The starting design is a nanobody that sits against its target, a DUF6932 family protein from Nocardioides, mainly through CDR2, with some help from the framework. All structures and binding outcomes here are computed predictions, and none comes from an assay.

Target: MEWNVVLPALTADGLLPPAGAPYLTDMDELRQIFVDGAPAFRDERARVFTALELHLGLARERVGAGIHAWIDGGFITHKTWAAPHDADVALVISPTAHFVVDEVLPLLTLKDVSAVEPKLATARLQPMGGLVDAFLVPDQPAARATWHDTWSSVKDATGVIVQGQRKGYVEVIL

Starting nanobody: QVQLQESGGGLVQAGGSLRLSCAASGSTSGESEMGWYRQAPGKQREFVAISMKYFAALAGSVKGRFTISRDNAKNTVYLQMNSLEPEDTAVYYCNVYIHNKDYWGQGTQVTVSA

Predicted complex (target, then binder):
């Protein structure tokens, strides 16, 4: 069976072209394009992909099957000037959902984390050994529009938004 | 500045239901986090449920049996407790977190008989 490849060709800058919504894809296509097909940093990208695949599997079990995961960040590019450190994930879920704290918090990026034993603190803690940066997004038009606008923005190497440039990003259904 | 009025506790047989209410008065808003903790005899106080702006969270021990809801117009949070078990016997405390401060109710007793 020939599977339909839904992602468009990347631009000359190594970006998905802008769209009104995330491009629907699957994990096999992501691996083919952003790991096996990447022009550089394939080993680093393979590590991020493995973490992403495990993270999404756990999210399906603990947050819910059939929810949409939006995926972005440097992993969803063919940029060659630096290896991606992680993949960005937004789990889009019902705003009335109840989640179990101990099952779900370990899958999310946390800020201002402290521990008593050992006595440690950090401003930011990411799941999957730092290889995934993960958020919950309420499935509401205003929230989706805000996240769509943010993840369609292009940032330069210093983190500043490049005016007049937009890009795409992807989603998978868990 | 914030006062909490808890109600709805009592004695119930296993398998029964209770609904706790916590009404907040004073300077509150829909941006506050409101929730419930409980403390059983001889145990440490434990988290039960919290209602946040967009989501709610539960302790794993009560998932499927308890539901938290909120009426912003009344500044009231509710804990619906179904399929109660003797292990749910505890004093239940309302908690409100607003303006970087925690406020606590006096507690309401829930007793579940076998």
């Amino acid at each position: 069976m020939e599977w339909n490849v839904v992602l468009p060709a990347l631009t000359a800058d190594g970006l998905l072209p802008p769209a009104g919504a995330p491009y629907l894809t699957d994990m096999d296509e992501l691996r083919q394009i952003f790991v096996d097909g990447a022009p550089a940093f394939r080993d680093e990208r393979a590590r991020v992909f493995t973490a992403l695949e495990l993270h999404l599997g756990l999210a399906r079990e603990r947050v819910g099957a059939g929810i949409h995961a939006w995926i972005d960040g440097g992993f969803i590019t063919h940029k060659t000037w630096a290896a991606p450190h992680d993949a960005d994930v937004a789990l889009v879920i019902s705003p009335t959902a109840h989640f179990v704290v101990d099952e779900v918090l370990p899958l999310l990026t946390l800020k201002d984390v402290s521990a008593v034993e050992p006595k440690l603190a950090t401003a930011r803690l990411q799941p999957m050994g730092g290889l995934v940066d993960a958020f919950l997004v309420p499935d509401q038009p205003a929230a989706r529009a805000t996240w769509h606008d943010t993840w369609s923005s292009v940032k330069d190497a210093t983190g500043v938004i490049v005016q007049g440039q937009r890009k795409g990003y992807v989603e998978v259904i868990l | 500045q914030v006062q909490l009025q808890e109600s709805g506790g009592g004695l119930v047989q296993a398998g029964g239901s209770l609904r706790l209410s916590c009404a907040a008065s004073g300077s509150t808003s829909g941006e506050s986090e409101m929730g419930w903790y409980r403390q059983a005899p001889g145990k440490q106080r434990e988290f039960v449920a919290i209602s946040m702006k967009y989501f709610a969270a539960l302790a794993g021990s009560v998932k499927g049996r308890f539901t938290i809801s909120r009426d912003n117009a009344k500044n009231t949070v509710y804990l619906q407790m179904n399929s109660l078990e003797p292990e749910d016997t505890a004093v239940y405390y309302c908690n409100v977190y607003i303006h970087n401060k925690d406020y606590w109710g006096q507690g309401t007793q829930v007793t579940v008989s076998a």

Numbering runs sequentially along each chain, not by an antibody scheme. The binder's A56 and L58 make backbone hydrogen bonds to the target's F99 and V101, much as one strand pairs with another. Binder F55 lies among target I93, F99 and L136 to P138, while binder M52 and A57 also touch F99. From the framework, F47, K63 and I68 meet target V101, V100 and H98, respectively.

The first design swaps Y54→L in the binder, where the tyrosine rests against target P138. Predicted binding is weaker than for the running best, which is the starting design. The variant has no reliable placement on the target. Aromatic rings stack well on proline, and a branched leucine may be a poor substitute.

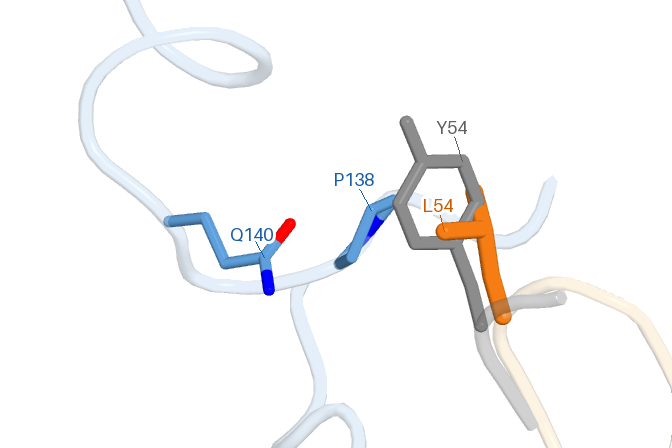
Y54→L beside target P138 and Q140, with the old side chain gray, the new one orange and target residues blue. In every panel, a dashed line is a polar contact in that particular model; the text counts only contacts that most of the models share.

Next come A57→W and L58→Y together. The alanine touches target F99, and the leucine leans on H98 while its backbone pairs with F99 and V101. In the prediction, the pair seems to hurt binding. No convincing complex emerges, and with both side chains enlarged at once I can't assign the loss to either.

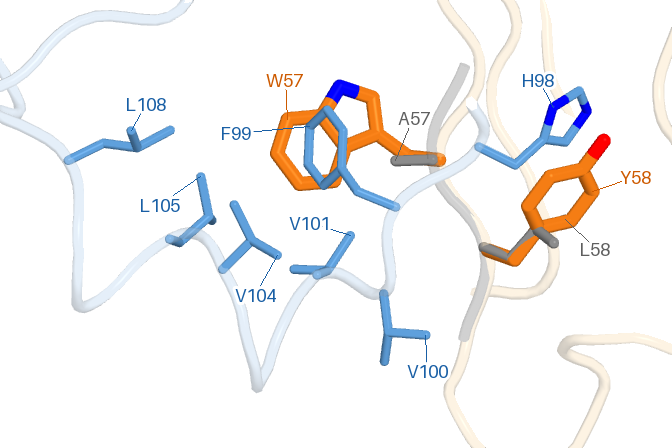
A57→W and L58→Y, laid onto the earlier pose, with target H98 to V101, V104, L105 and L108.

F55→I replaces the ring nestled among target I93, F99, L136, V137 and P138. The computed verdict on binding is unfavorable. The binder's position becomes uncertain. Isoleucine is hydrophobic too, but it is shorter and branches near the backbone, so it probably cannot fill the same space.

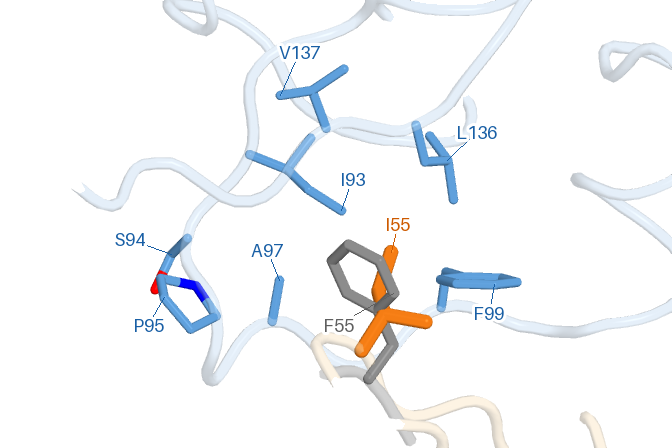
F55→I among target I93, P95, F99, L136 and V137.

Y54→S puts a small polar residue where the tyrosine meets target P138. Introducing it lowers the predicted affinity. There is no dependable pose to inspect, but serine's hydroxyl apparently cannot make up for the missing ring.

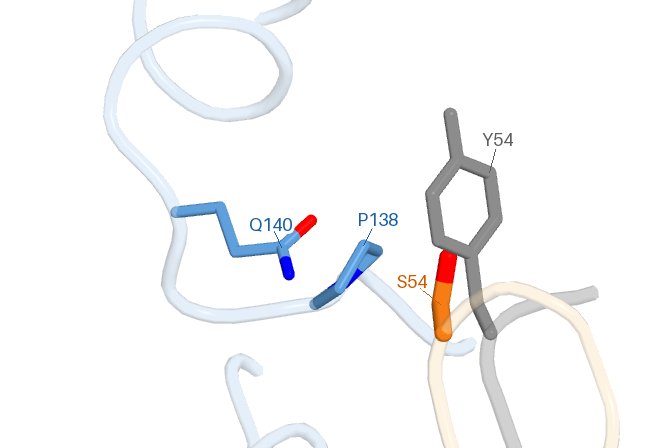
Y54→S near target P138 and Q140.

A57→F enlarges the methyl group that touches target F99. When it is modeled, the complex is greatly stabilized, and this becomes the running best. The phenylalanine keeps F99 and reaches V101 and V104 in the adjoining helix. I infer that alanine leaves a hydrophobic surface uncovered, and the ring now buries it.

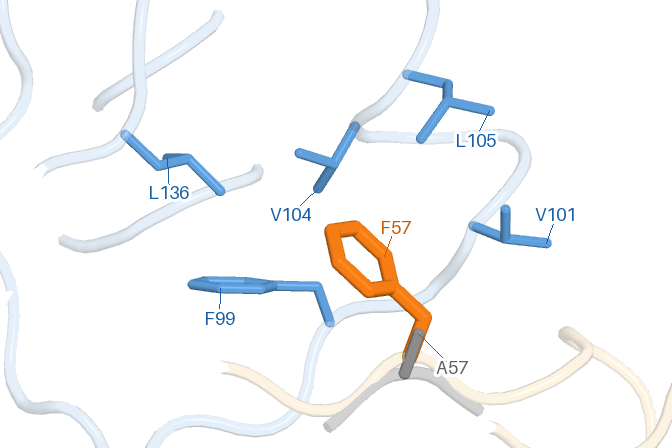
A57→F with target F99, V101, V104, L105 and L136.

On that background, the next design combines E33→K and F57→W. The glutamate, in CDR1, has no lasting contact with the target, while the phenylalanine covers F99, V101 and V104. I'd call the pair a winner for predicted binding, and both swaps carry forward in the running best.

K33 likewise stays clear of the target, but W57 adds L105, L108 and L136. Nearby, binder Y54 gains contact with target P95 and a hydrogen bond to Q140, and the backbone of binder F55 bonds to P95. The broader indole is a tempting explanation, though nothing separates it from the charge reversal at 33. Since tryptophan fits here, the earlier loss with A57→W and L58→Y may have come from the tyrosine.

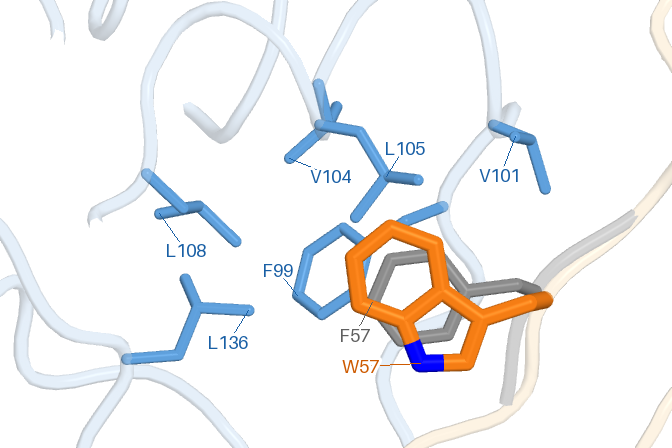
F57→W with target F99, V101, V104, L105, L108 and L136.

Y54→T and A56→I are then made together. The tyrosine now lies against target P95, P138 and Q140, hydrogen bonding to the last, and the alanine touches H98 while pairing with the backbone of A97 and F99. Predicted binding is far weaker than for the running best. The model cannot place the variant with confidence. Losing the ring or crowding the backbone pairing could each be responsible.

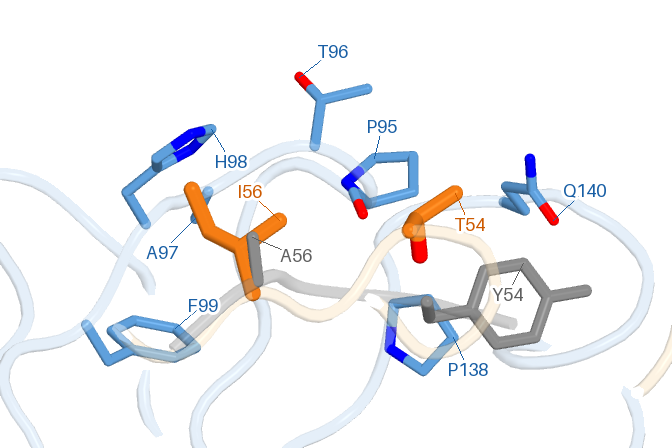
Y54→T and A56→I, laid onto the earlier pose, with target P95 to F99, P138 and Q140.

Y54→L returns, this time in a binder whose tyrosine contacts both target prolines and bonds to Q140. The swap seems to hurt modeled binding severely. Again no trustworthy pose appears. Leucine offers neither a flat face nor a hydrogen-bonding group, so hydrophobicity alone looks insufficient.

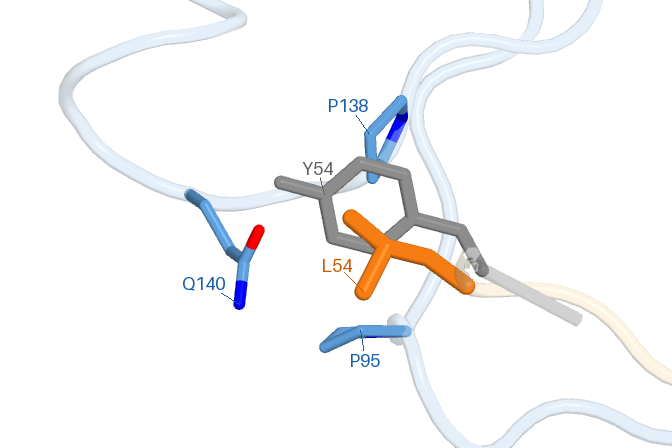
Y54→L with target P95, P138 and Q140.

F55→Y adds a hydroxyl to the ring that sits among target I93, P95, F99 and L136 to P138. The predicted binding verdict is strongly unfavorable. The binder adopts a different pose, with Y55 against L108 and L136 and hydrogen bonded to the L136 backbone. The original nonpolar pocket probably has no room or partner for a hydroxyl, and the new bond does not seem to compensate.

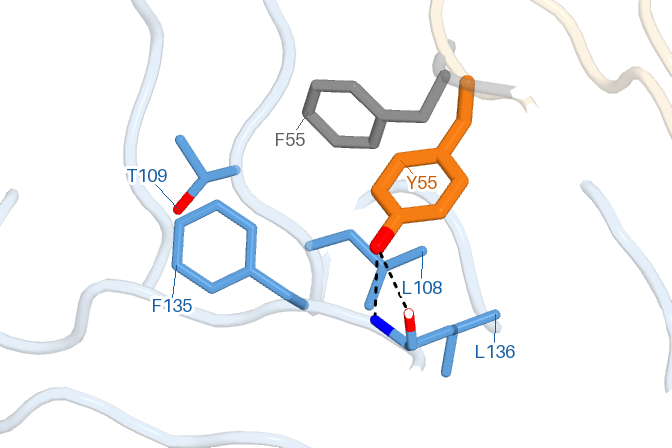
F55→Y, with the old binder laid onto the new pose, near target L108, T109, F135 and L136.

The following design pairs Y54→R with L58→R, replacing the ring against target P95, P138 and Q140 and the leucine against H98. Introducing the arginines sharply lowers the expected affinity. The complex has no well-defined arrangement. Long, charged side chains may suit these largely uncharged contacts poorly, but their individual shares are unknown.

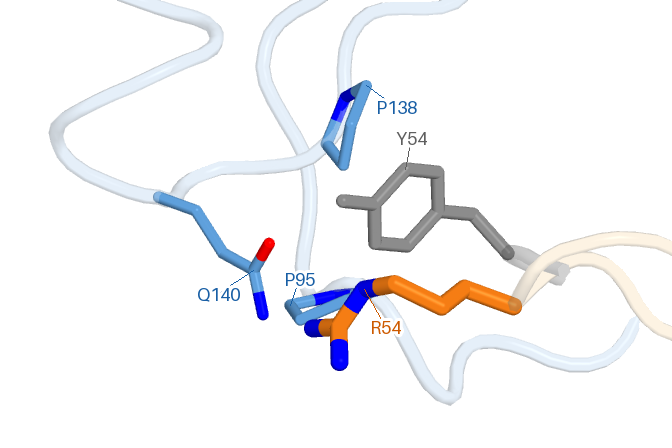
Y54→R, laid onto the earlier pose, with target P95, P138 and Q140.

L58→I and A59→M come next. The leucine rests on target H98, and the alanine only grazes V100. With both modeled, the complex is destabilized. I58 keeps the backbone bonds to F99 and V101 but trades H98 for V100, while M59 still just brushes V100. The lost histidine contact could matter, although the methionine cannot be ruled out.

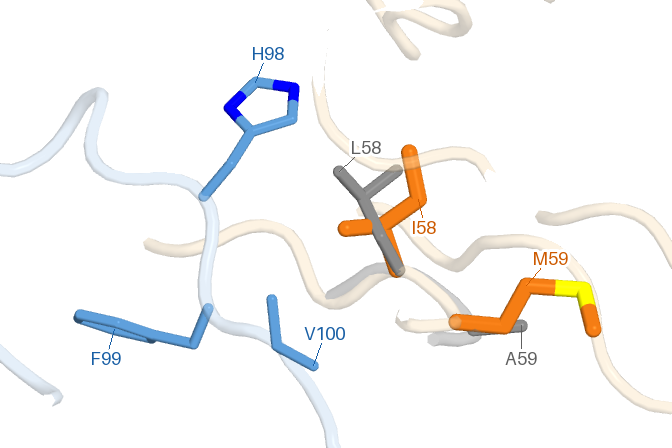
L58→I and A59→M beside target H98, F99 and V100.

Y54→S and F55→Y change the neighboring rings that together span target I93, P95, F99, L136 to P138 and Q140. I'd call this a heavy loser for predicted binding. The pose changes, leaving S54 without a persistent contact and Y55 against L105, L108, L110 and L136. Each swap has already fared poorly alone, and combining them brings no rescue.

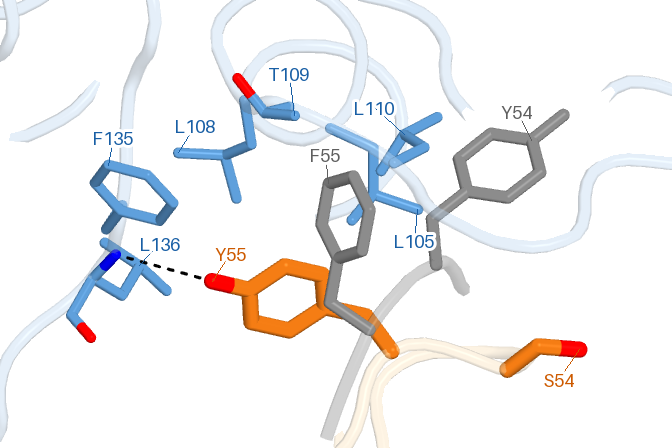
F55→Y and Y54→S, with the old binder laid onto the new pose, near target L105, L108 to L110, F135 and L136.

A56→L enlarges the residue that touches target H98 and pairs with the backbone of A97 and F99. Computed binding is much weaker than for the running best. L56 retains H98 and the F99 bond but loses the bond to A97, and binder Y54 lets go of P95 and Q140. The extra bulk seems to pry this end of CDR2 away, which might also apply to the isoleucine tried earlier.

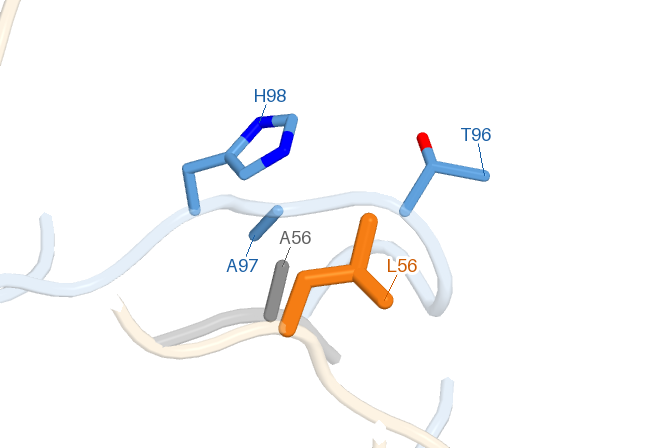
A56→L beside target T96, A97 and H98.

L58→F puts a ring in place of the leucine against target H98. By prediction, it seems to hurt binding. F58 preserves that contact and the backbone bonds to F99 and V101, yet binder F55 loses target V137 and framework I68 loses its hydrogen bond to H98. I suspect the larger side chain shifts how the binder seats.

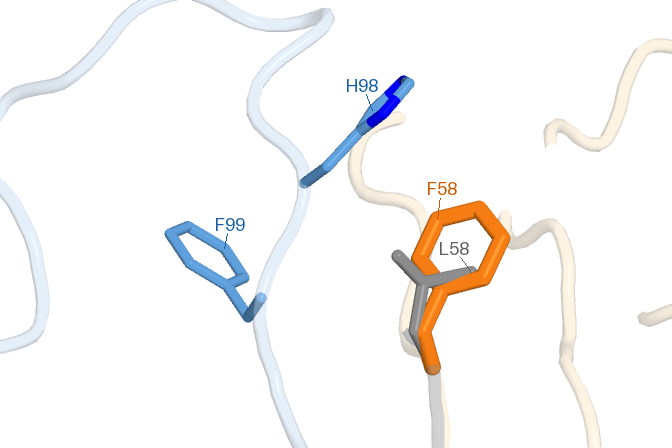
L58→F beside target H98 and F99.

Y54→K substitutes a flexible, charged chain for the ring against target P95, P138 and Q140. The modeled verdict on binding is strongly unfavorable. No credible pose is found. Lysine could donate a hydrogen bond, but it presumably cannot reproduce the ring's fit against the prolines.

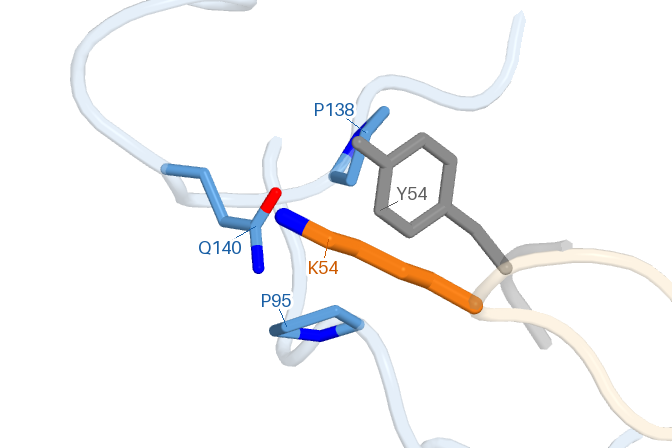
Y54→K, laid onto the earlier pose, with target P95, P138 and Q140.

The best design overall therefore carries E33→K and A57→W, the latter reached by way of phenylalanine. It is predicted to bind far better than the start, with a confidently modeled interface that includes a salt bridge from binder K63 to target E103.

Final nanobody: QVQLQESGGGLVQAGGSLRLSCAASGSTSGESKMGWYRQAPGKQREFVAISMKYFAWLAGSVKGRFTISRDNAKNTVYLQMNSLEPEDTAVYYCNVYIHNKDYWGQGTQVTVSA

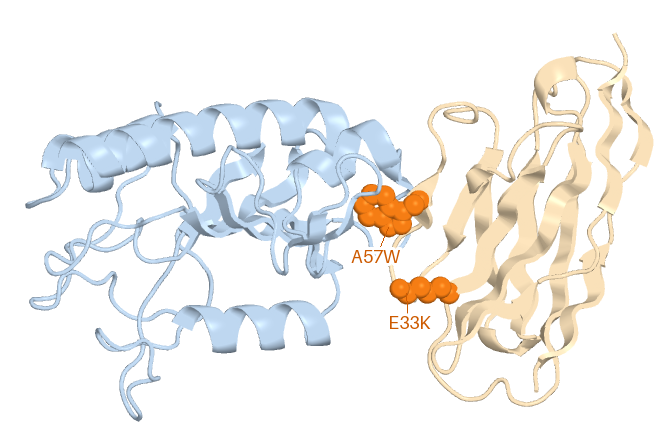
The whole final complex, with the target pale blue, the binder pale orange and the side chains that differ from the start as orange spheres.

For this target, the predictions favor a CDR2 that pairs its backbone with the target stretch from A97 to V101 and covers the hydrophobic surface beside it. Binder position 57 wants a large aromatic to reach from target F99 onto the helix, with tryptophan in the best design, where the contribution of K33 remains unresolved. Position 55 wants phenylalanine in the pocket around target I93, F99 and L136, and position 54 wants tyrosine against P95, P138 and Q140. Alanine at 56 and leucine at 58 appear to keep the pairing snug beside target H98. The models argue against losing the ring at 54, putting a hydroxyl or a branched aliphatic side chain at 55, and adding bulk at 56 or 58.